Researcher: The target is a DUF1834 family protein from a Deltaproteobacteria bacterium: MNYGFDDYEAAILQALASLNTGTGGYLKTLKGYAGELDEDAALDNFIRGFPGVLVEVSEATYDAATMPFYLEEATVNLLVGSRSYRSEKAARGGSTGAYTILKDLRRLLLGKTLGLEIRPLQLVRQVKMTGLSPRAAKTAIYLAEYRLKNDYIAEEV

The starting minibinder is: SGFRIEKRVDAEGMKILFIFDSETNKIRIRIRGPKKSPKARKIRRKAQNEFFKIVEERKEEEERQ

A model of the two together, with the target as the first chain:
Amino acid sequence: MNYGFDDYEAAILQALASLNTGTGGYLKTLKGYAGELDEDAALDNFIRGFPGVLVEVSEATYDAATMPFYLEEATVNLLVGSRSYRSEKAARGGSTGAYTILKDLRRLLLGKTLGLEIRPLQLVRQVKMTGLSPRAAKTAIYLAEYRLKNDYIAEEV
Amino acid sequence: SGFRIEKRVDAEGMKILFIFDSETNKIRIRIRGPKKSPKARKIRRKAQNEFFKIVEERKEEEERQ
């Protein structure tokens, strides 16, 4: 299929929509990444919206062995954040903490096709973000990386 | 003999890097910045299609030699 990165981002956000406070969930923030880690003011805005998830499809590779057929492998990054007044440990372990968010992401995304003609999503890694800023005190911020595979065909120019 | 093609696009606050490396036979696309606006989507799709065409034409030329 000839999907764009924006198509993948939209499908992921839709798949997670039940987690949003607007639909009875617990996430105050669920949206596309817009540079929240690039500077301190943007990071502050992100933290104010915790518990939250940001979605970015930032990179893909295309195996060109059998043009015009390409195996597309897209990188889906989800930035997961939670906070607690008490501690970073409480931020990751609470009922709306980062560990709960990561588990809910796996339930809703892992092995799913998101209503698209793609292969089932794979989980690549989940890593804790460290060294961000003193502003991240008493927060837990994780990166969850998923792999999306699509049998891509290029459009005529 | 190997070859490599790179293309950069900087538009609408979006930065795109396209790379082809004949030794790995893979195209890579990296995007930073906003991608959701209709204008950004159109620019990205046009640039991507053009880059894939360039790669296809260059590979066909290399096979003829």

Modeller: All structures and binding changes here are computed predictions, not measurements.

Researcher: The binder's Phe20, on strand 2, only grazes target Ala64. Describe the predicted binding consequence of F20Y.

Modeller: Essentially none. Tyrosine grazes Ala64 too, and its added hydroxyl finds no target partner.

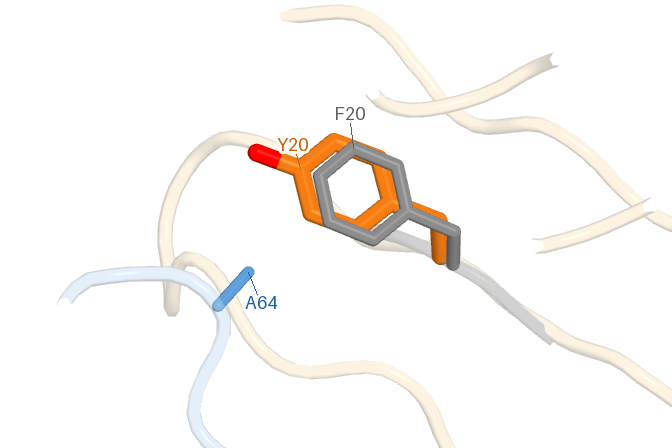
F20Y near Ala64, with the old side chain gray, the new one orange and target residues blue. Only one of the repeated predictions is pictured each time, with dashes for its possible hydrogen bonds; the discussion ignores those that don't recur across predictions.

Researcher: Gln48, on the binder's helix, hydrogen-bonds to target Tyr152. Does Q48R improve the interface?

Modeller: No, predicted binding worsens sharply. Arginine bonds to target Asn2 and loses Tyr152. The longer, charged side chain apparently fails to settle in this setting.

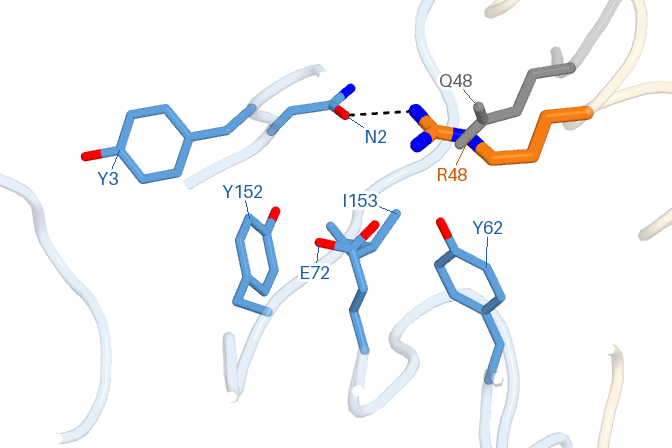
Q48R with target Asn2, Tyr62, Glu72 and Tyr152.

Researcher: The binder's helical Lys59 lies against target Met67 and hydrogen-bonds to the Ala64 backbone. After K59A, how well should it bind?

Modeller: Probably about as well as before. Alanine only brushes Met67, so lysine's contacts seem dispensable.

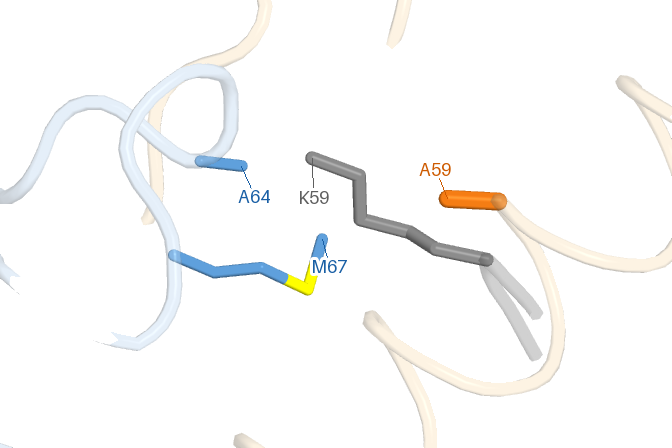
K59A with target Ala64 and Met67.

Researcher: Next come I29V, I31L, Q48R and K59V together. On binder strand 3, Ile29 touches target Phe5 and Tyr62, and Ile31 touches Phe5. Gln48 and Lys59 still meet Tyr152 and Met67. What is the predicted consequence?

Modeller: Improvement, and this becomes the parent sequence. Arg48 now forms a salt bridge with target Glu72 and hydrogen-bonds to Asn2, Tyr62, Tyr152 and the Tyr3 backbone. Val29 keeps Tyr62, Leu31 keeps Phe5 and Val59 keeps Met67. Both strand residues retain their backbone bonds to the target. Since Q48R alone fares badly, its companions may help arginine fit, but no single substitution can take the credit.

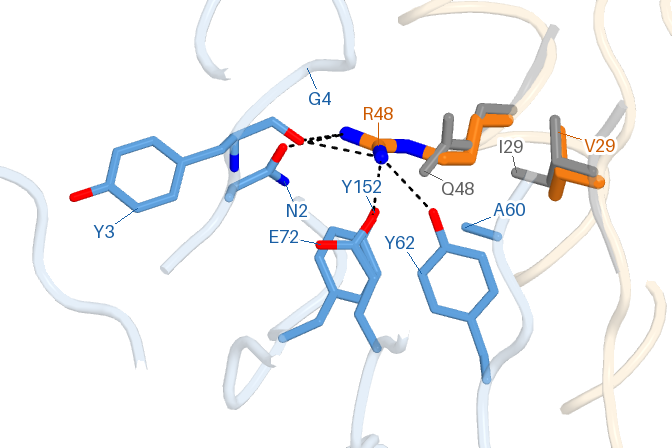
Q48R and I29V with target Asn2, Ala60, Tyr62, Glu72 and Tyr152.

Researcher: Arg28, on binder strand 3, pairs with target Glu59 and rests against Thr61. Does R28S improve the fit?

Modeller: No, predicted binding is unchanged. Serine hardly reaches target Ala60 and Thr61, which suggests the lost salt bridge is worth little.

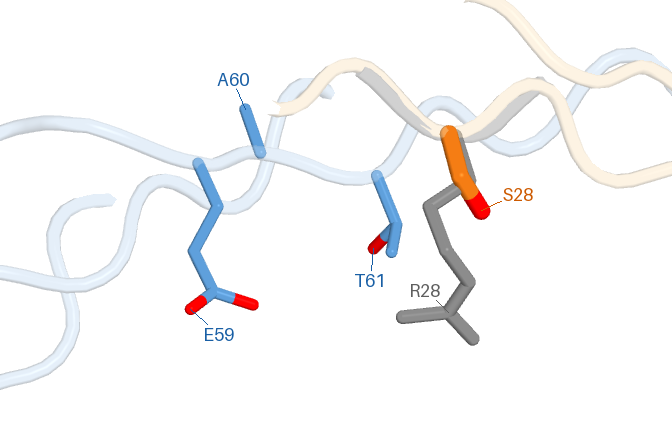
R28S with target Glu59, Ala60 and Thr61.

Researcher: On binder strand 3, Lys26 skims target Tyr62 and Arg30 pairs with Glu59. On the helix, Glu50 has no lasting contact and Val59 touches Met67. After K26F, R30M, E50R and V59L, how well should it bind?

Modeller: Probably far less well. The binder cannot be placed reliably, so there are no contacts to interpret. Losing Arg30's charge is one possible cause.

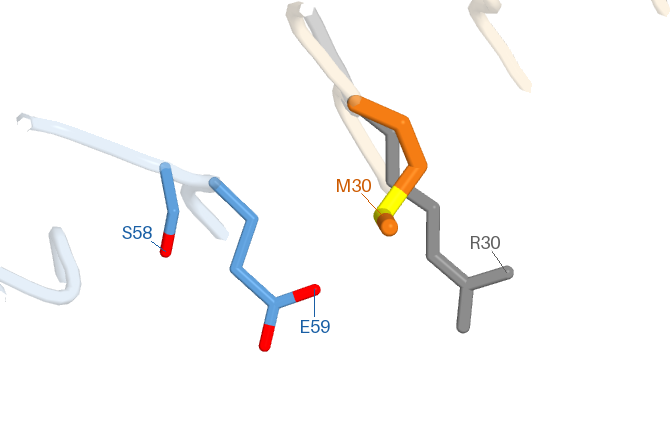
R30M with target Ser58 and Glu59.

Researcher: Another design combines R30N with the helix substitutions R45Y, K53R and E56D. Arg30 pairs with target Glu59, Arg45 engages Asp7 and Asn2, Lys53 lacks a steady partner, and Glu56 meets Met67 and Tyr70. What is the predicted consequence?

Modeller: A steep decline, again with an uncertain placement. Both of these designs remove Arg30, which casts suspicion on that loss without isolating it.

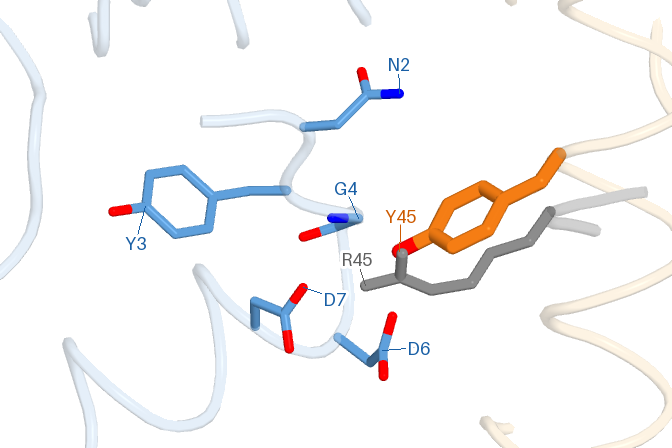
R45Y with target Asn2, Asp6 and Asp7.

Researcher: Lys36, in a binder loop, forms a salt bridge with target Glu9. Does K36T improve complementarity?

Modeller: No, predicted binding worsens. Threonine only skims target Asp6 and Glu9, and binder Phe52 loses target Ala154. This acidic patch probably favors a long, positive side chain.

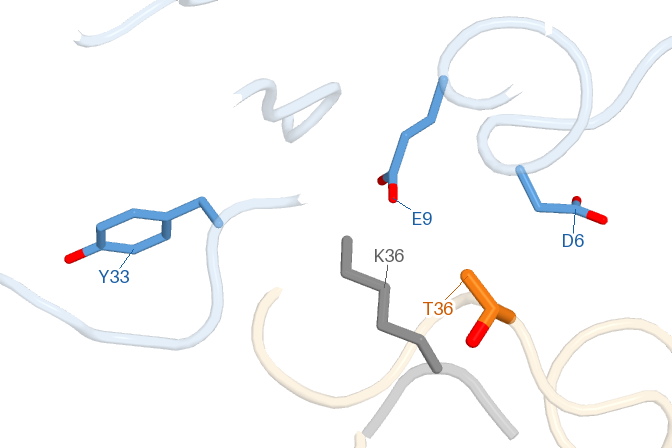
K36T with target Asp6, Glu9 and Tyr33.

Researcher: The binder's helical Glu50 makes no steady target contact. After E50R alone, how well should it bind?

Modeller: Probably about as well as before. Arginine finds no partner either, so the charge reversal seems irrelevant to the interface.

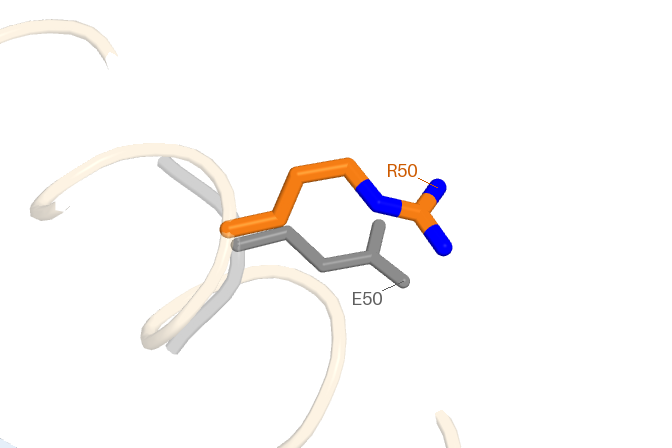
E50R, with no target residue close enough to draw.

Researcher: The binder's helical Arg45 pairs with target Asp7 and hydrogen-bonds to the Asn2 backbone. What is the predicted consequence of R45K?

Modeller: Little or none. Lysine gives up both bonds and just brushes target Asn2 and Glu155, so they appear to be optional.

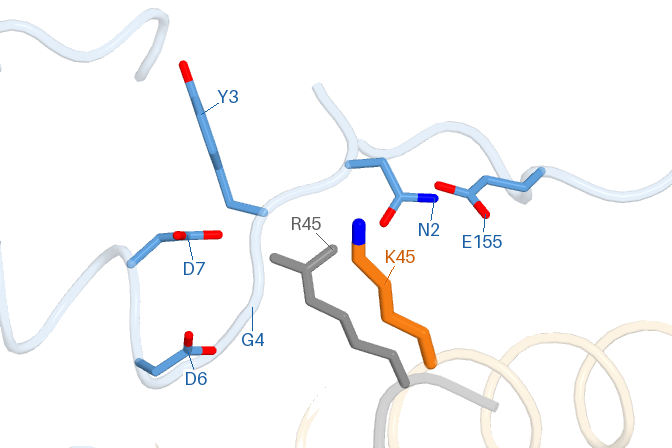
R45K with target Asn2, Asp7 and Glu155.

Researcher: Back to binder Arg28, which contacts target Glu59 and Thr61. Does R28T improve the fit?

Modeller: Yes, predicted binding improves, and this is the new parent sequence. Threonine nestles against both residues, while binder Val29 gains target Phe5. Its branched shape suits a strand and offers a methyl group that serine lacks, which may explain their different outcomes.

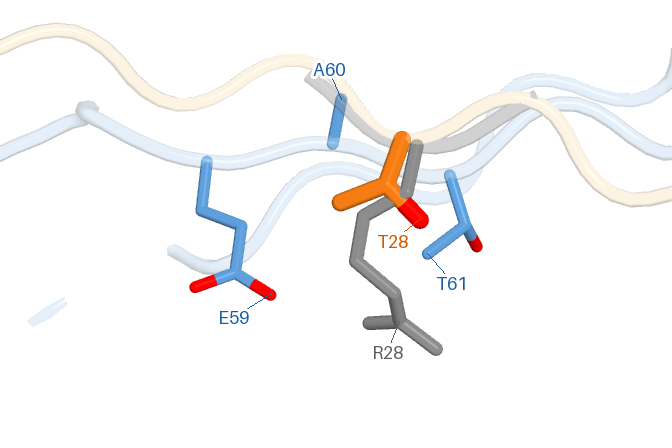
R28T with target Glu59, Ala60 and Thr61.

Researcher: Arg44, on the binder's helix, forms a salt bridge with target Asp6. After R44F, how well should it bind?

Modeller: Probably better than before, so the parent sequence takes Phe44. Its ring lies against target Phe5, which binder Val29 and Leu31 also touch. Covering that hydrophobic side chain is likely worth more than the salt bridge.

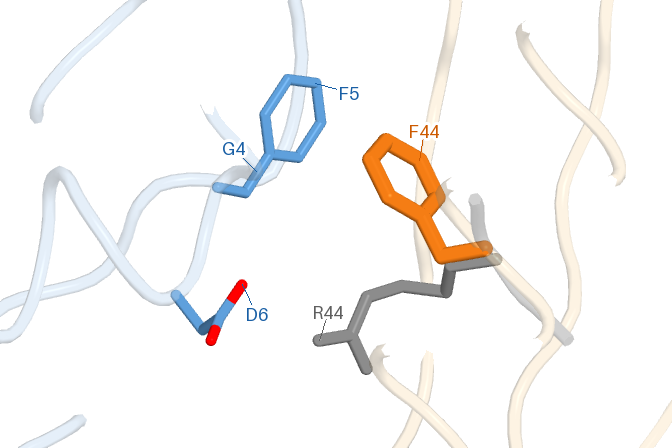
R44F with target Gly4, Phe5 and Asp6.

Researcher: Lys35, in the binder's loop, has no lasting target contact. What is the predicted consequence of K35L?

Modeller: No real change. Leucine reaches target Phe5 and Asp6, but binder Arg41 loses target Asp7 and binder Asn49 loses its bond to Glu155. These shifts may cancel out.

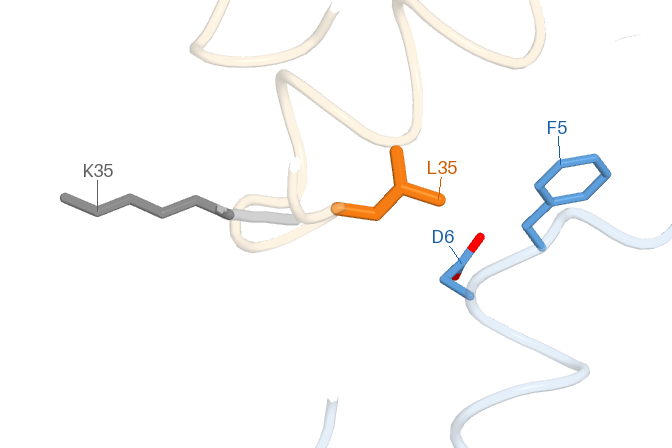
K35L with target Phe5 and Asp6, the old binder overlaid on the new pose.

Researcher: Binder Thr28 touches target Thr61, Lys36 pairs with Glu9, Arg48 holds its network around Glu72, and Val59 touches Met67. Do T28I, K36Y, R48V and V59F together improve the interface?

Modeller: No, predicted binding falls steeply. Ile28 meets target Glu59, Tyr36 lies across Phe5, Asp6 and Glu9, and Phe59 keeps Met67, but Val48 scarcely reaches Tyr152. The lost polar bonds at positions 36 and 48 are plausible causes, though this design cannot separate them.

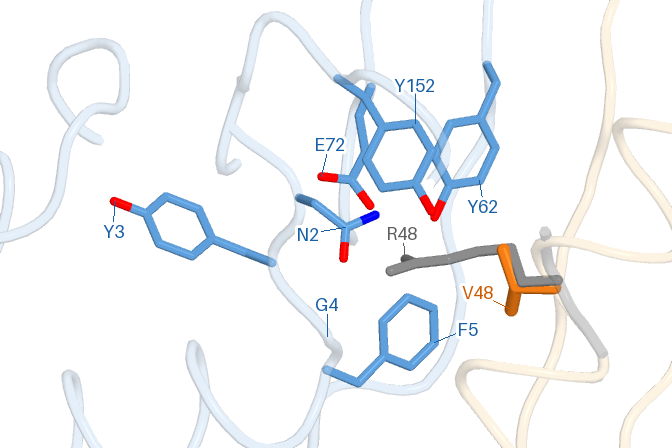
R48V with target Asn2, Tyr62, Glu72 and Tyr152.

Researcher: Binder Arg48 bonds to target Asn2, Tyr3, Tyr62, Glu72 and Tyr152. After R48M alone, how well should it bind?

Modeller: Probably less well. Methionine rests against Tyr62 but cannot replace the polar network, and binder Arg45 loses its bonds to Asn2. A long side chain is apparently insufficient without arginine's charged, hydrogen-bonding tip.

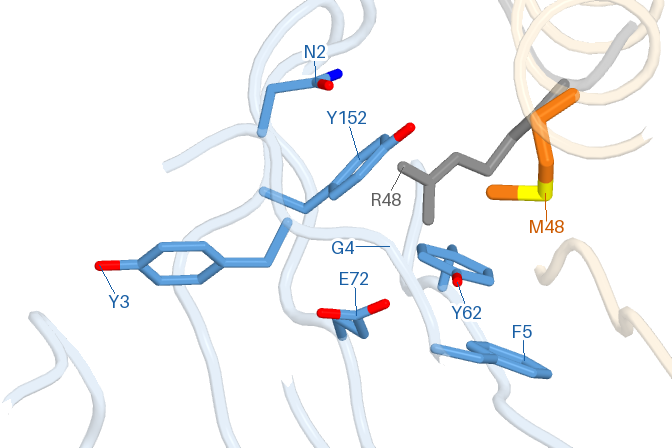
R48M with target Asn2, Tyr62, Glu72 and Tyr152.

Researcher: Asp10, on binder strand 1, has no steady target partner. What is the predicted consequence of D10E?

Modeller: None to speak of. Glutamate keeps the charge and also stays clear of the target, with only small rearrangements elsewhere.

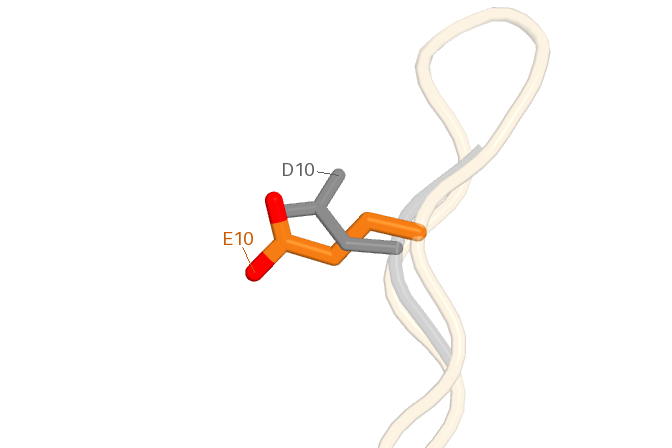
D10E, with no target residue within drawing range.

Researcher: The binder's helical Arg41 forms salt bridges with target Asp6 and Asp7. Does R41K improve complementarity?

Modeller: No, predicted binding is about the same. Lysine keeps only the Asp6 pairing, which seems to suffice.

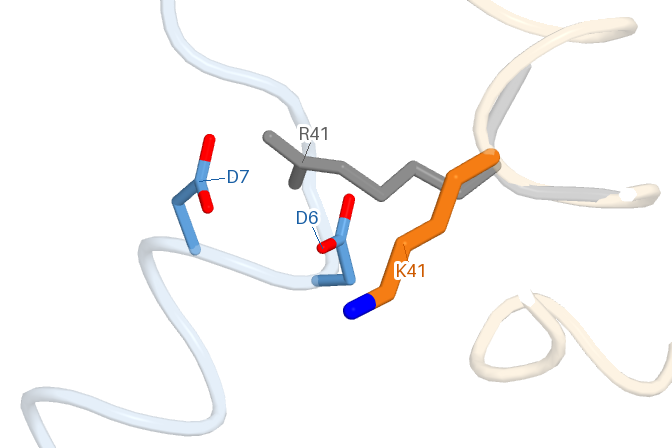
R41K with target Asp6 and Asp7.

Researcher: Binder Arg45 bonds to target Asn2 and Asp7. After R45H, how well should it bind?

Modeller: Probably about as well as before. Histidine leans on Asn2 without those bonds, and binder Phe44 gains target Gly4. As with lysine, the position seems tolerant.

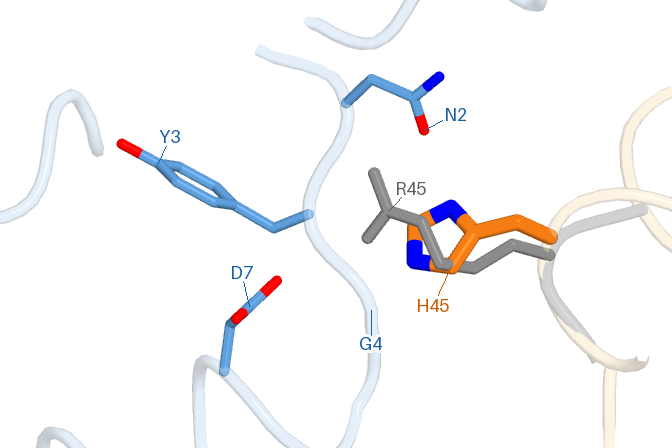
R45H with target Asn2, Tyr3, Gly4 and Asp7.

Researcher: Binder Arg48 links target Glu72 with Asn2 and the nearby tyrosines. What is the predicted consequence of R48Y?

Modeller: A large decline. Tyrosine contacts target Tyr62 and Tyr152 and hydrogen-bonds to the former, but loses Glu72, Asn2 and Tyr3. A rigid, neutral ring probably cannot serve this acidic site.

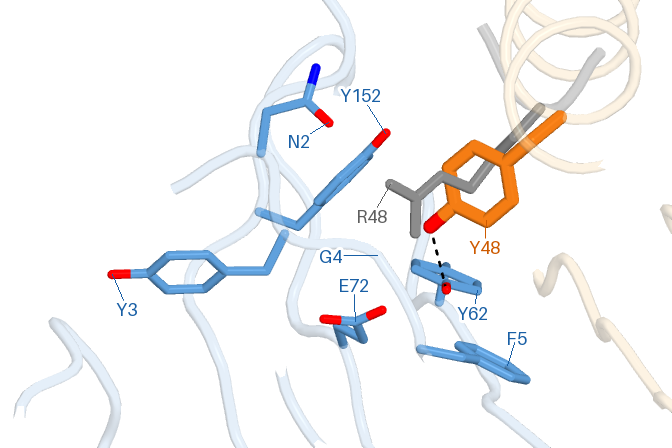
R48Y with target Asn2, Tyr62, Glu72 and Tyr152.

Researcher: Which design is best overall?

Modeller: The parent sequence carrying R28T, I29V, I31L, R44F, Q48R and K59V, which has a confidently modelled interface and is predicted to bind far better than the start: SGFRIEKRVDAEGMKILFIFDSETNKITVRLRGPKKSPKARKIFRKARNEFFKIVEERVEEEERQ

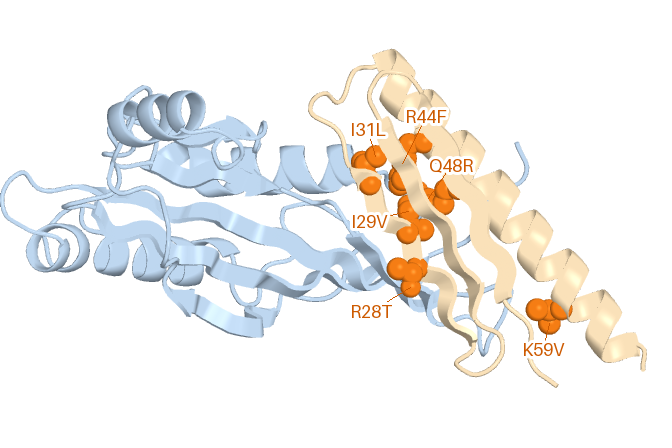
The final complex, with the target pale blue, the binder pale orange and the side chains changed from the start as orange spheres.

Researcher: What does this target want from a binder?

Modeller: The predictions favor a strand that pairs with the target's own, with binder residues 25, 27, 29 and 31 making backbone hydrogen bonds to target Ala64, Tyr62, Ala60 and Ser58. Threonine suits position 28 on that strand. Target Phe5 is best covered by hydrophobic side chains, here Val29, Leu31 and Phe44. Binder Phe52 sits among target Tyr62, Tyr70 and Tyr152 and Glu56 bonds to Tyr70, though neither is tested alone.

Positive charge is favored at particular sites: Lys36 facing target Glu9, Arg48 facing Glu72, and possibly Arg30 facing Glu59. Arg48 depends on its setting, fitting only in designs that also carry Val29, Leu31 and Val59. Once it fits, the predictions argue against replacing it with a hydrophobic or aromatic residue. They also disfavor a short, neutral residue at 36. Other salt bridges look expendable, and binder positions 41, 45 and 59 tolerate the single substitutions tried.